# Nanobody substitutions against a Eubacteriales prohead protease

The target was a prohead protease from Eubacteriales.

Target sequence: MATNIKQLLNQVLSSPEIVNLLPNKRVYFLHAEAPEKPYLEYEIIDEFGEAWAENREIATNYYIQVDIFSMGDYTAIENAVKDTMISYGFKRSMSVDLYENDIKLYHKVMRFVITLKNK

Starting nanobody (numbered sequentially, not by an antibody scheme): QVQLQESGGGLVQAGGSLRLSCAASGTISRFDIVGWYRQAPGKEREFVAAITGSGRAYYADSVKGRFTISRDNAKNTVYLQMNSLKPEDTAVYYCAVYVDDWESESFYEYWGQGTQVTVSS

Backbone model:
């Protein structure tokens, strides 16, 4: 199945297991304008070759970031994102907490990689 | 191992500017996240700003519009431009690098020793 990575990400991250945990029932590419918390943003960080045949790139790695913003415990959302992304063939690579003490905002950064065959 | 060295701190009058630098001894790749944190005496360390390898920046609400994070990958250096400084910005500022070694499925967190910023009223 030839898939545009942005379309794949929107499909995966809009899964009921994820969006049913969010008040706005949707996910946001790059930036959300004044969303109700908790919410998710996603970004394609990079793409780079994984496999070649006869000097042609035949598989590509996509490096993905998903951001969770929440005023409270985000564990259910984090697990839903992880489990759903893994079920579509993504591999989790990194996660970082960027917590804002003043407003008690949790910002979880999650990173994933998927390899997709070209053409 | 990555070693981090902050510089550019000092004493400045309220309304003034400072530019902090975080120089890395190893290569900072486009996959890494670099952050600035600060800690005032008797307070918890708090997030200030972060920048991803793609150049996307995040800011704490208290510094938005006044601080700008940037990176120069050729110099392995991240900057924090601090404008319109207030006495409340007085703190030790720390650089942190989150290194994603995705091929080995490992990731690492490195911290600098900090640089003092003092804003007098």
């Amino acid at each position: 199945m030839a898939t545009n990575i942005k379309q794949l990400l929107n499909q995966v991250l809009s899964s009921p297991e994820i969006v049913n945990l969010l008040p706005n029932k949707r996910v946001y590419f790059l930036h959300a304008e004044a969303p109700e918390k908790p919410y998710l943003e996603y970004e394609i960080i990079d793409e780079f070759g994984e496999a070649w045949a006869e000097n042609r790139e035949i598989a590509t790695n996509y490096y993905i970031q998903v951001d969770i913003f929440s005023m409270g415990d985000y564990t259910a959302i984090e697990n839903a994102v992880k489990d759903t992304m893994i079920s579509y063939g993504f591999k989790r690579s990194m996660s970082v907490d960027l917590y804002e003490n003043d407003i008690k905002l949790y910002h979880k950064v999650m990173r994933f990689v998927i390899t997709l065959k070209n053409k | 191992q990555v070693q981090l060295q902050e510089s550019g701190g000092g004493l400045v009058q309220a309304g003034g500017s400072l530019r902090l630098s975080c120089a890395a001894s190893g290569t900072i790749s486009r996959f890494d996240i670099v952050g600035w944190y600060r800690q005032a005496p008797g307070k918890e360390r708090e997030f200030v700003a972060a920048i991803t390898g793609s150049g996307r920046a995040y800011y704490a609400d208290s510094v938005k519009g006044r601080f700008t994070i940037s990176r120069d990958n050729a110099k392995n250096t991240v900057y924090l431009q601090m404008n319109s400084l207030k006495p409340e910005d007085t703190a030790v500022y720390y650089c942190a690098v989150y290194v994603d070694d995705w091929e080995s499925e490992s990731f690492y967190e490195y911290w600098g020793q900090g640089t003092q910023v003092t804003v007098s009223s």

All structures and effects on binding were computed, not measured.

## 1. S54D + Y98Q

In the predictions, S54D + Y98Q appeared to compromise binding severely. In the starting binder, CDR2 Ser54 hydrogen-bonded to target Glu43, and CDR3 Tyr98 packed against target Val96. The candidate could not be placed reliably. Charge repulsion from Glu43 and loss of aromatic packing were both plausible causes.

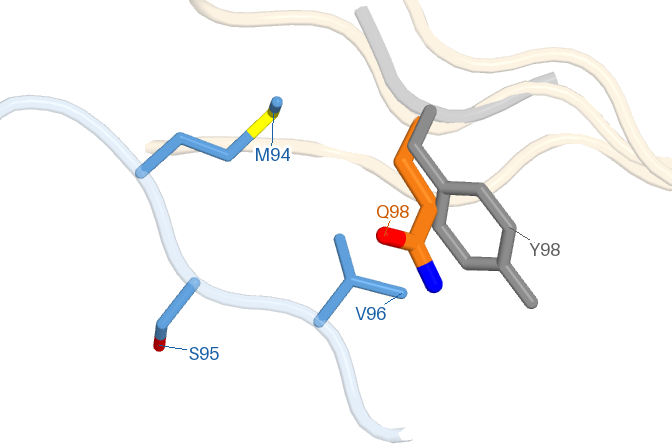
Y98Q overlaid on the earlier pose near target Met94, Ser95 and Val96, with the old side chain gray, the new one orange and target residues blue. In every panel, a dashed line is a polar contact in that particular model; some don't hold up in repeat predictions, and the text doesn't count them.

## 2. R30I + R56M + W102Y

R30I + R56M + W102Y made the binder's predicted binding worse. Arg30 (CDR1) had formed a salt bridge with target Asp46, Arg56 (CDR2) had paired with target Glu41 and Glu43, and Trp102 (CDR3) had rested on target Phe48 and Val113. No dependable pose emerged, and the effects of removing the charges and shrinking the ring could not be separated.

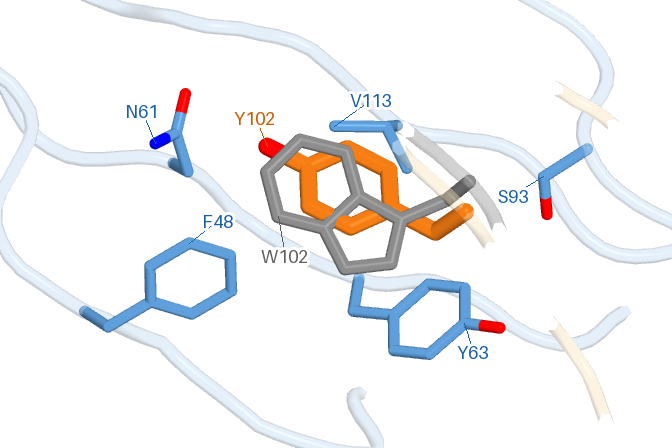
W102Y with target Phe48, Tyr63 and Val113.

## 3. F31Y

With F31Y, the modelled association seemed to improve. In CDR1, Phe31 had packed against target Phe48 and Tyr63. Tyr31 lay against target Ile45, Asp46 and Tyr63 and kept the backbone hydrogen bond to target Arg111. It also hydrogen-bonded to Asp46, suggesting that a hydroxyl suited this partly acidic patch. Binder Asp100 gained a salt bridge with Arg111, and the candidate became the current lead.

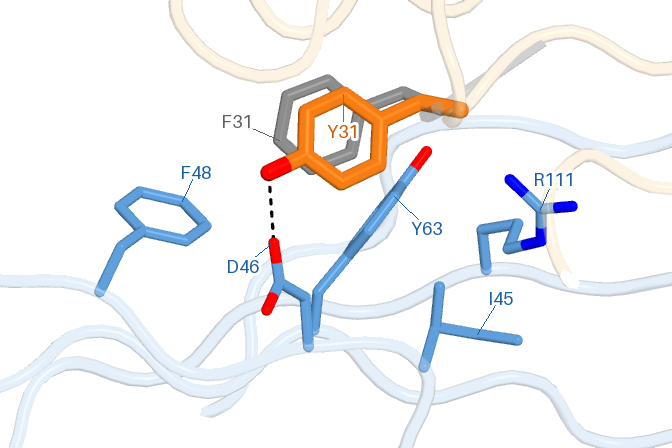
F31Y with target Ile45, Asp46, Phe48, Tyr63 and Arg111.

## 4. Y31P

With Y31P installed, the binder was predicted to be far inferior to the current lead. Its position on the target became uncertain. Proline lacks the aromatic ring and hydroxyl that had engaged target Tyr63 and Asp46, and it may also have distorted the backbone that bonded to target Arg111.

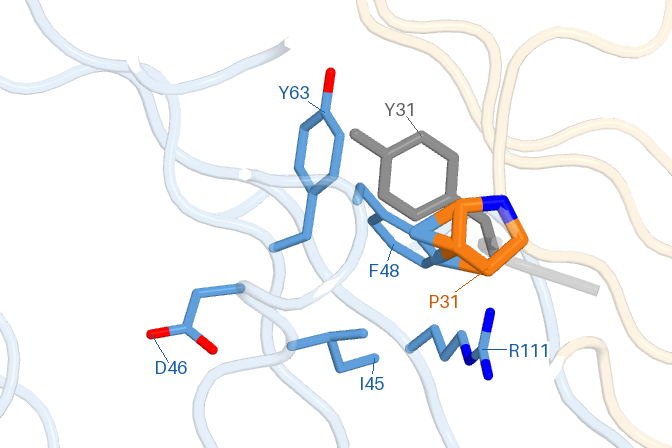
Y31P with target Asp46, Tyr63 and Arg111.

## 5. R30Y + D100S + W102M

Computationally, R30Y + D100S + W102M appeared to weaken binding sharply, leaving no credible pose. Besides its salt bridge, CDR3 Asp100 had hydrogen-bonded to target Tyr63 and Ser93. The candidate gave up that carboxylate, the Arg30 charge facing target Asp46 and the Trp102 ring, so no single substitution could be blamed.

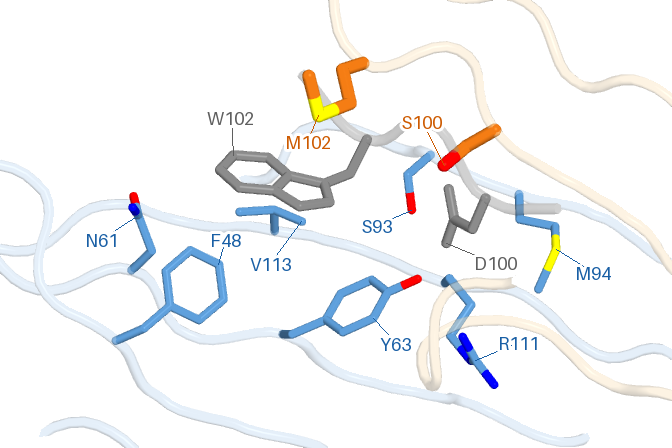
D100S and W102M overlaid on the earlier pose near target Phe48, Tyr63, Ser93 and Arg111.

## 6. E103R + S106R + F107Y

E103R + S106R + F107Y made the binder engage the target better in the model. Within CDR3, position 103 had no persistent contact before or after, and position 106 only grazed target Ser93. Phe107 had packed on target Met94 and Ser95, whereas Tyr107 also reached target Val96 and hydrogen-bonded to the Ser95 backbone. That bond was a plausible contributor, though the arginines could not be discounted. Binder Tyr31 lost its packing on target Ile45. All three substitutions entered the current lead.

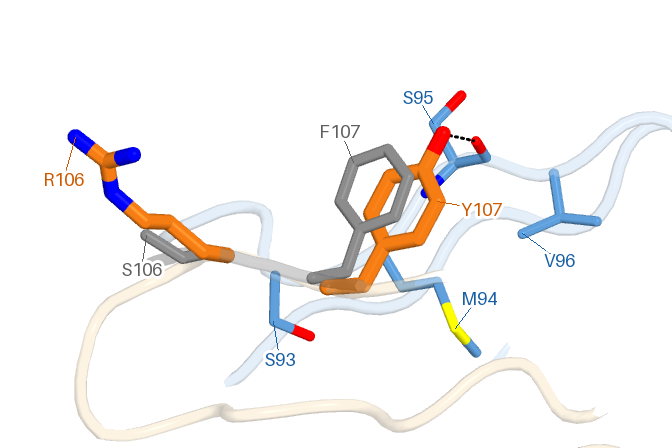
F107Y and S106R with target Ser93, Met94, Ser95 and Val96.

## 7. Y107F

With Y107F, the predicted association seemed to deteriorate. Phe107 packed only on target Met94, losing the contacts with target Ser95 and Val96, including the backbone hydrogen bond. Because both new arginines remained, this reversion isolated a benefit of tyrosine, whose hydroxyl probably anchored the ring along the target strand.

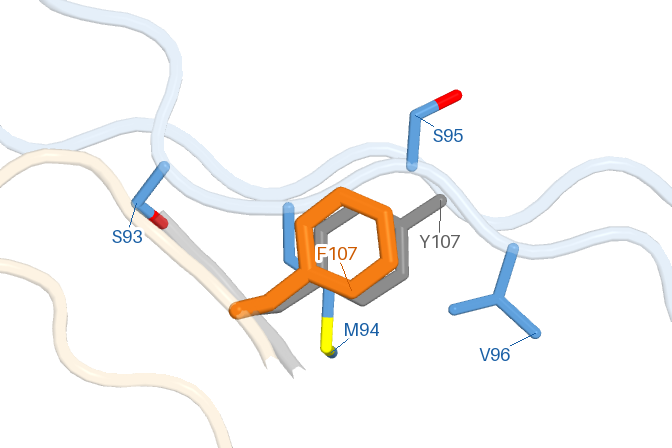
Y107F with target Met94, Ser95 and Val96.

## 8. Y98Q

With Y98Q installed on its own, the binder was expected to be inferior. Gln98 still touched target Val96 and added target Met94. However, binder Tyr107 lost its packing on target Ser95 and Val96, and binder Asp100 lost its salt bridge. The Tyr98 ring may therefore have supported neighbouring CDR3 residues in a way that flexible, polar glutamine could not.

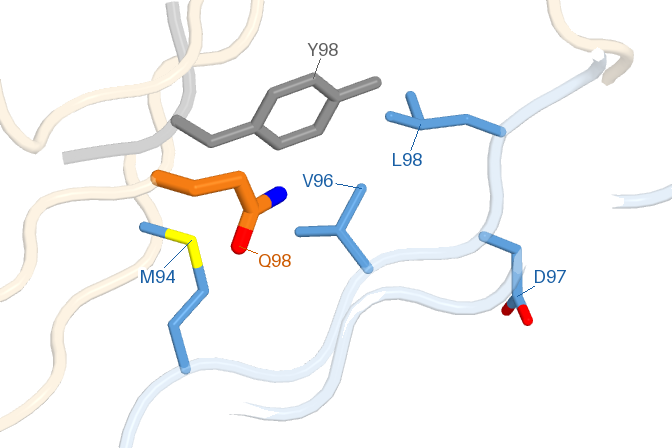
Y98Q with target Met94, Val96 and Leu98.

## 9. Y58K

In the predictions, Y58K appeared to be neutral, and the current lead was kept. Tyr58 in CDR2 had hydrogen-bonded to target Gln65 and Asp67 and packed on target His107. Lys58 lost those bonds but packed on target Phe69 and His107, presumably through its aliphatic stem. The bonds thus seemed replaceable, although framework contacts also shifted.

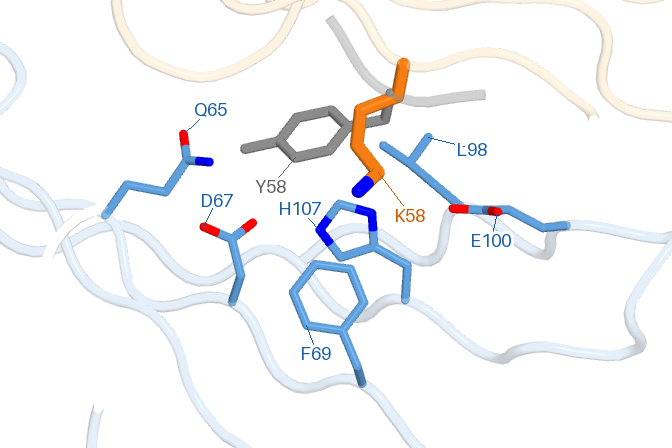
Y58K with target Gln65, Asp67, Phe69 and His107.

## 10. R56W + W102M

R56W + W102M made modelled binding much worse. Arg56 had formed salt bridges with target Glu41, Glu43 and Asp67 and bonded to the target Leu30 backbone, whereas Trp56 merely packed on target His31. Met102 kept target Phe48 and Tyr63 but lost Val113. Binder Tyr58 and Tyr107 also lost hydrogen bonds. Poorer charge pairing and reduced hydrophobic coverage may both have contributed.

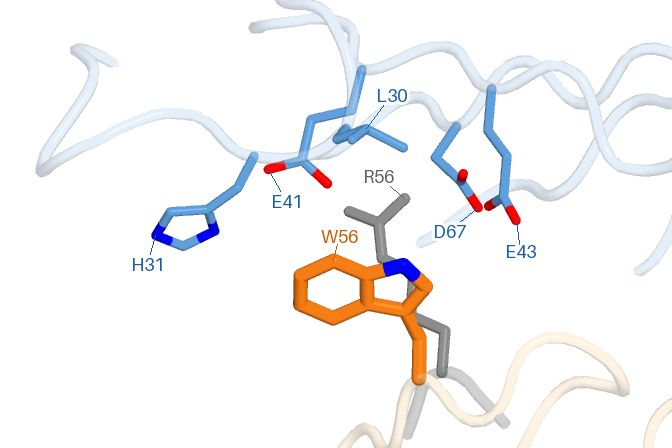
R56W with target Leu30, His31, Glu41, Glu43 and Asp67.

## 11. D100V

With D100V, the computed association seemed to deteriorate greatly, and no trustworthy pose remained. Valine could not reproduce the polar bonds from Asp100 to target Tyr63, Ser93 and Arg111. This single substitution suggested that the site needed a hydrogen-bond acceptor, despite the nonpolar target Met94 beside it.

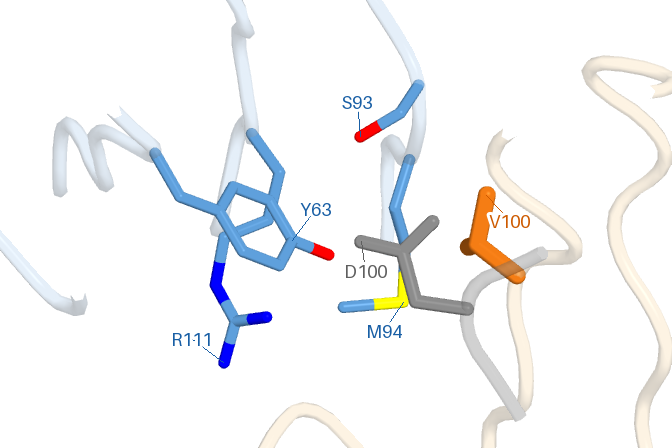
D100V overlaid on the earlier pose near target Tyr63, Ser93, Met94 and Arg111.

## 12. T52S + Y58F

With T52S + Y58F installed, the binder was predicted to be superior. In CDR2, Thr52 had only brushed target Gln65 and Arg111, but Ser52 hydrogen-bonded to Gln65. Phe58 gave up the tyrosine's hydrogen bonds and packed on target Phe69 and His107. The backbones of binder Gly53 and Ser54 gained bonds to target Gln65 and Glu43, respectively, while binder Asp100 lost its salt bridge. The slimmer side chains may together have let CDR2 settle closer. Both were carried into the current lead.

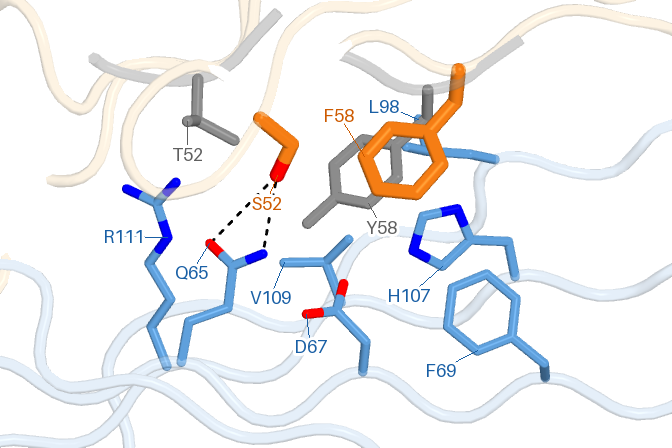
Y58F and T52S with target Gln65, Asp67, Phe69 and His107.

## 13. Y31R + D32N + G53A

Computationally, Y31R + D32N + G53A appeared to impair binding severely, with no reliable placement. The candidate lost the Tyr31 ring, neutralized CDR1 Asp32 near target Arg111, and added a methyl group where Gly53 had bonded to target Gln65. Any of these could have disturbed the fit.

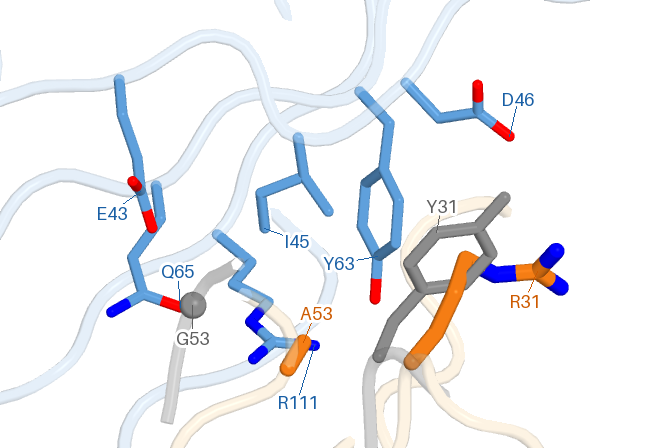
Y31R and G53A overlaid on the earlier pose near target Asp46, Tyr63, Gln65 and Arg111.

## 14. R56F

R56F made the binder's expected binding worse. Phe56 packed on target Leu30 and Glu43 but forfeited the salt bridges to target Glu41 and Asp67 and the bond to the Leu30 backbone. Like the earlier methionine and tryptophan candidates, it suggested that nonpolar bulk was a poor substitute for positive charge at this acidic patch.

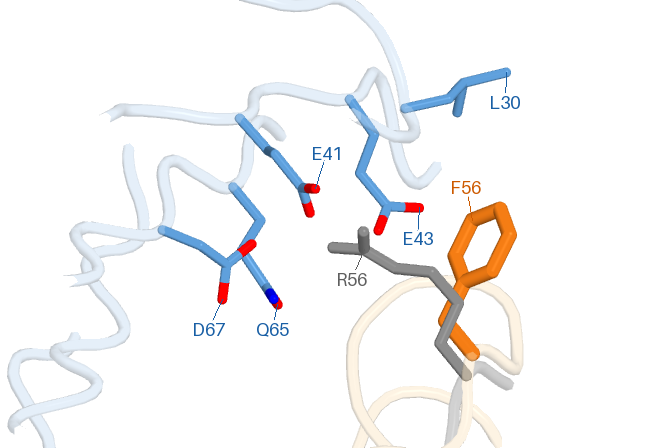
R56F with target Leu30, Glu41, Glu43 and Asp67.

## 15. D32T

With D32T, the predicted association seemed to deteriorate sharply, and the pose became unreliable. Asp32 had made only marginal contact with target Arg111, so direct contacts did not explain the result. Its charge or its influence on CDR1 shape may have mattered.

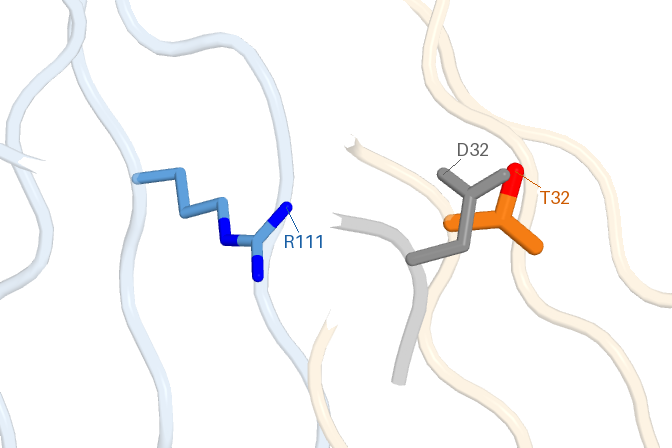
D32T with target Arg111.

## 16. F58P

With F58P installed, the binder was modelled as inferior. Pro58 only skimmed target Leu98 and His107, losing the packing on target Phe69. Binder Gly53 lost its bond to target Gln65, and binder Ser52 bonded there through its backbone instead. Tyrosine, lysine and phenylalanine had all reached His107, so proline was probably too short or too restrictive.

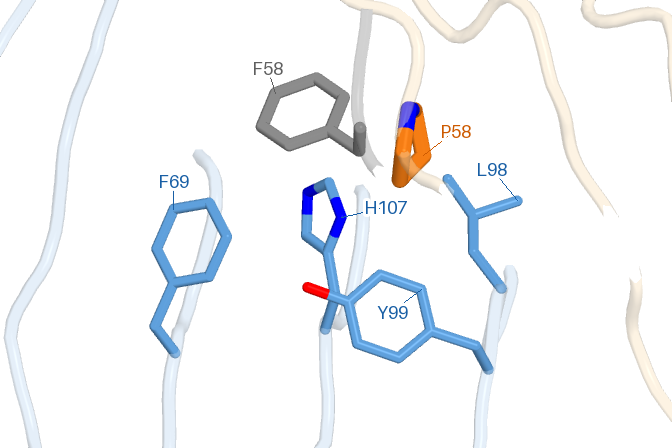
F58P with target Phe69, Leu98 and His107.

## 17. S104R

In the predictions, S104R appeared to boost binding. Neither residue at this CDR3 position held a lasting target contact, so the cause was unclear. Elsewhere, binder Tyr37 gained a hydrogen bond to the target Leu98 backbone, and binder Phe47 and Ala50 gained packing on target Tyr99 and Leu98, respectively. An unfavorable approach of binder Glu46 to target Asp102 disappeared, as did the salt bridge from binder Arg56 to target Asp67. The substitution was retained.

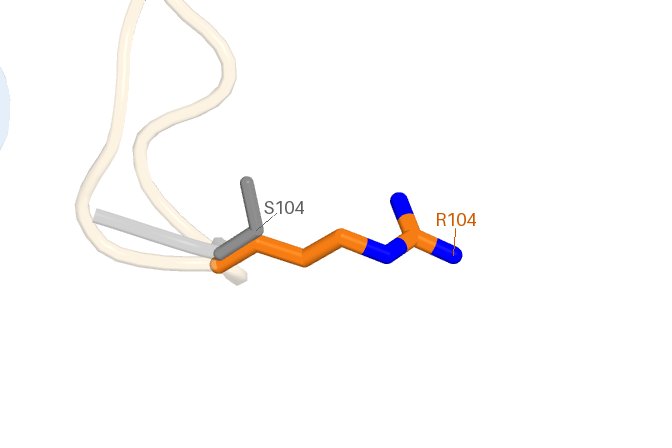
S104R, with no target residue close enough to be drawn.

## Final design and target preferences

The best design overall carried F31Y + T52S + Y58F + E103R + S104R + S106R + F107Y. It had a confidently modelled interface and was predicted to bind far better than the starting nanobody.

Final sequence: QVQLQESGGGLVQAGGSLRLSCAASGTISRYDIVGWYRQAPGKEREFVAAISGSGRAFYADSVKGRFTISRDNAKNTVYLQMNSLKPEDTAVYYCAVYVDDWRRERYYEYWGQGTQVTVSS

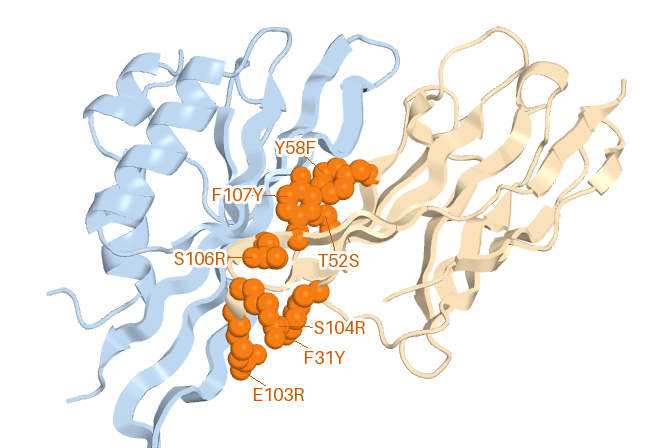
The final complex, with the target pale blue, the binder pale orange and side chains that differ from the start as orange spheres.

The predictions favored aromatic residues across the target's strands: binder Tyr31 bonding to target Asp46, and binder Tyr98 and Tyr107 along target Met94 to Leu98, with Tyr107 bonding to the backbone. Binder position 58 favored a side chain long enough to pack on target His107. Phenylalanine there, paired with Ser52 facing target Gln65, fared best.

The models also favored binder Arg56 at the acidic patch around target Glu41, binder Asp100 at target Tyr63 and Ser93, and binder Asp32 for less evident reasons. Binder Arg30 and Trp102 held contacts worth preserving, but were changed only in combinations. Arginine at binder position 104 helped without direct contact, and arginines at 103 and 106 were at least tolerated.

The predictions argued against proline at binder positions 31 and 58, nonpolar replacements at 56 and 100, threonine at 32, glutamine at 98, and removing the hydroxyl at 107.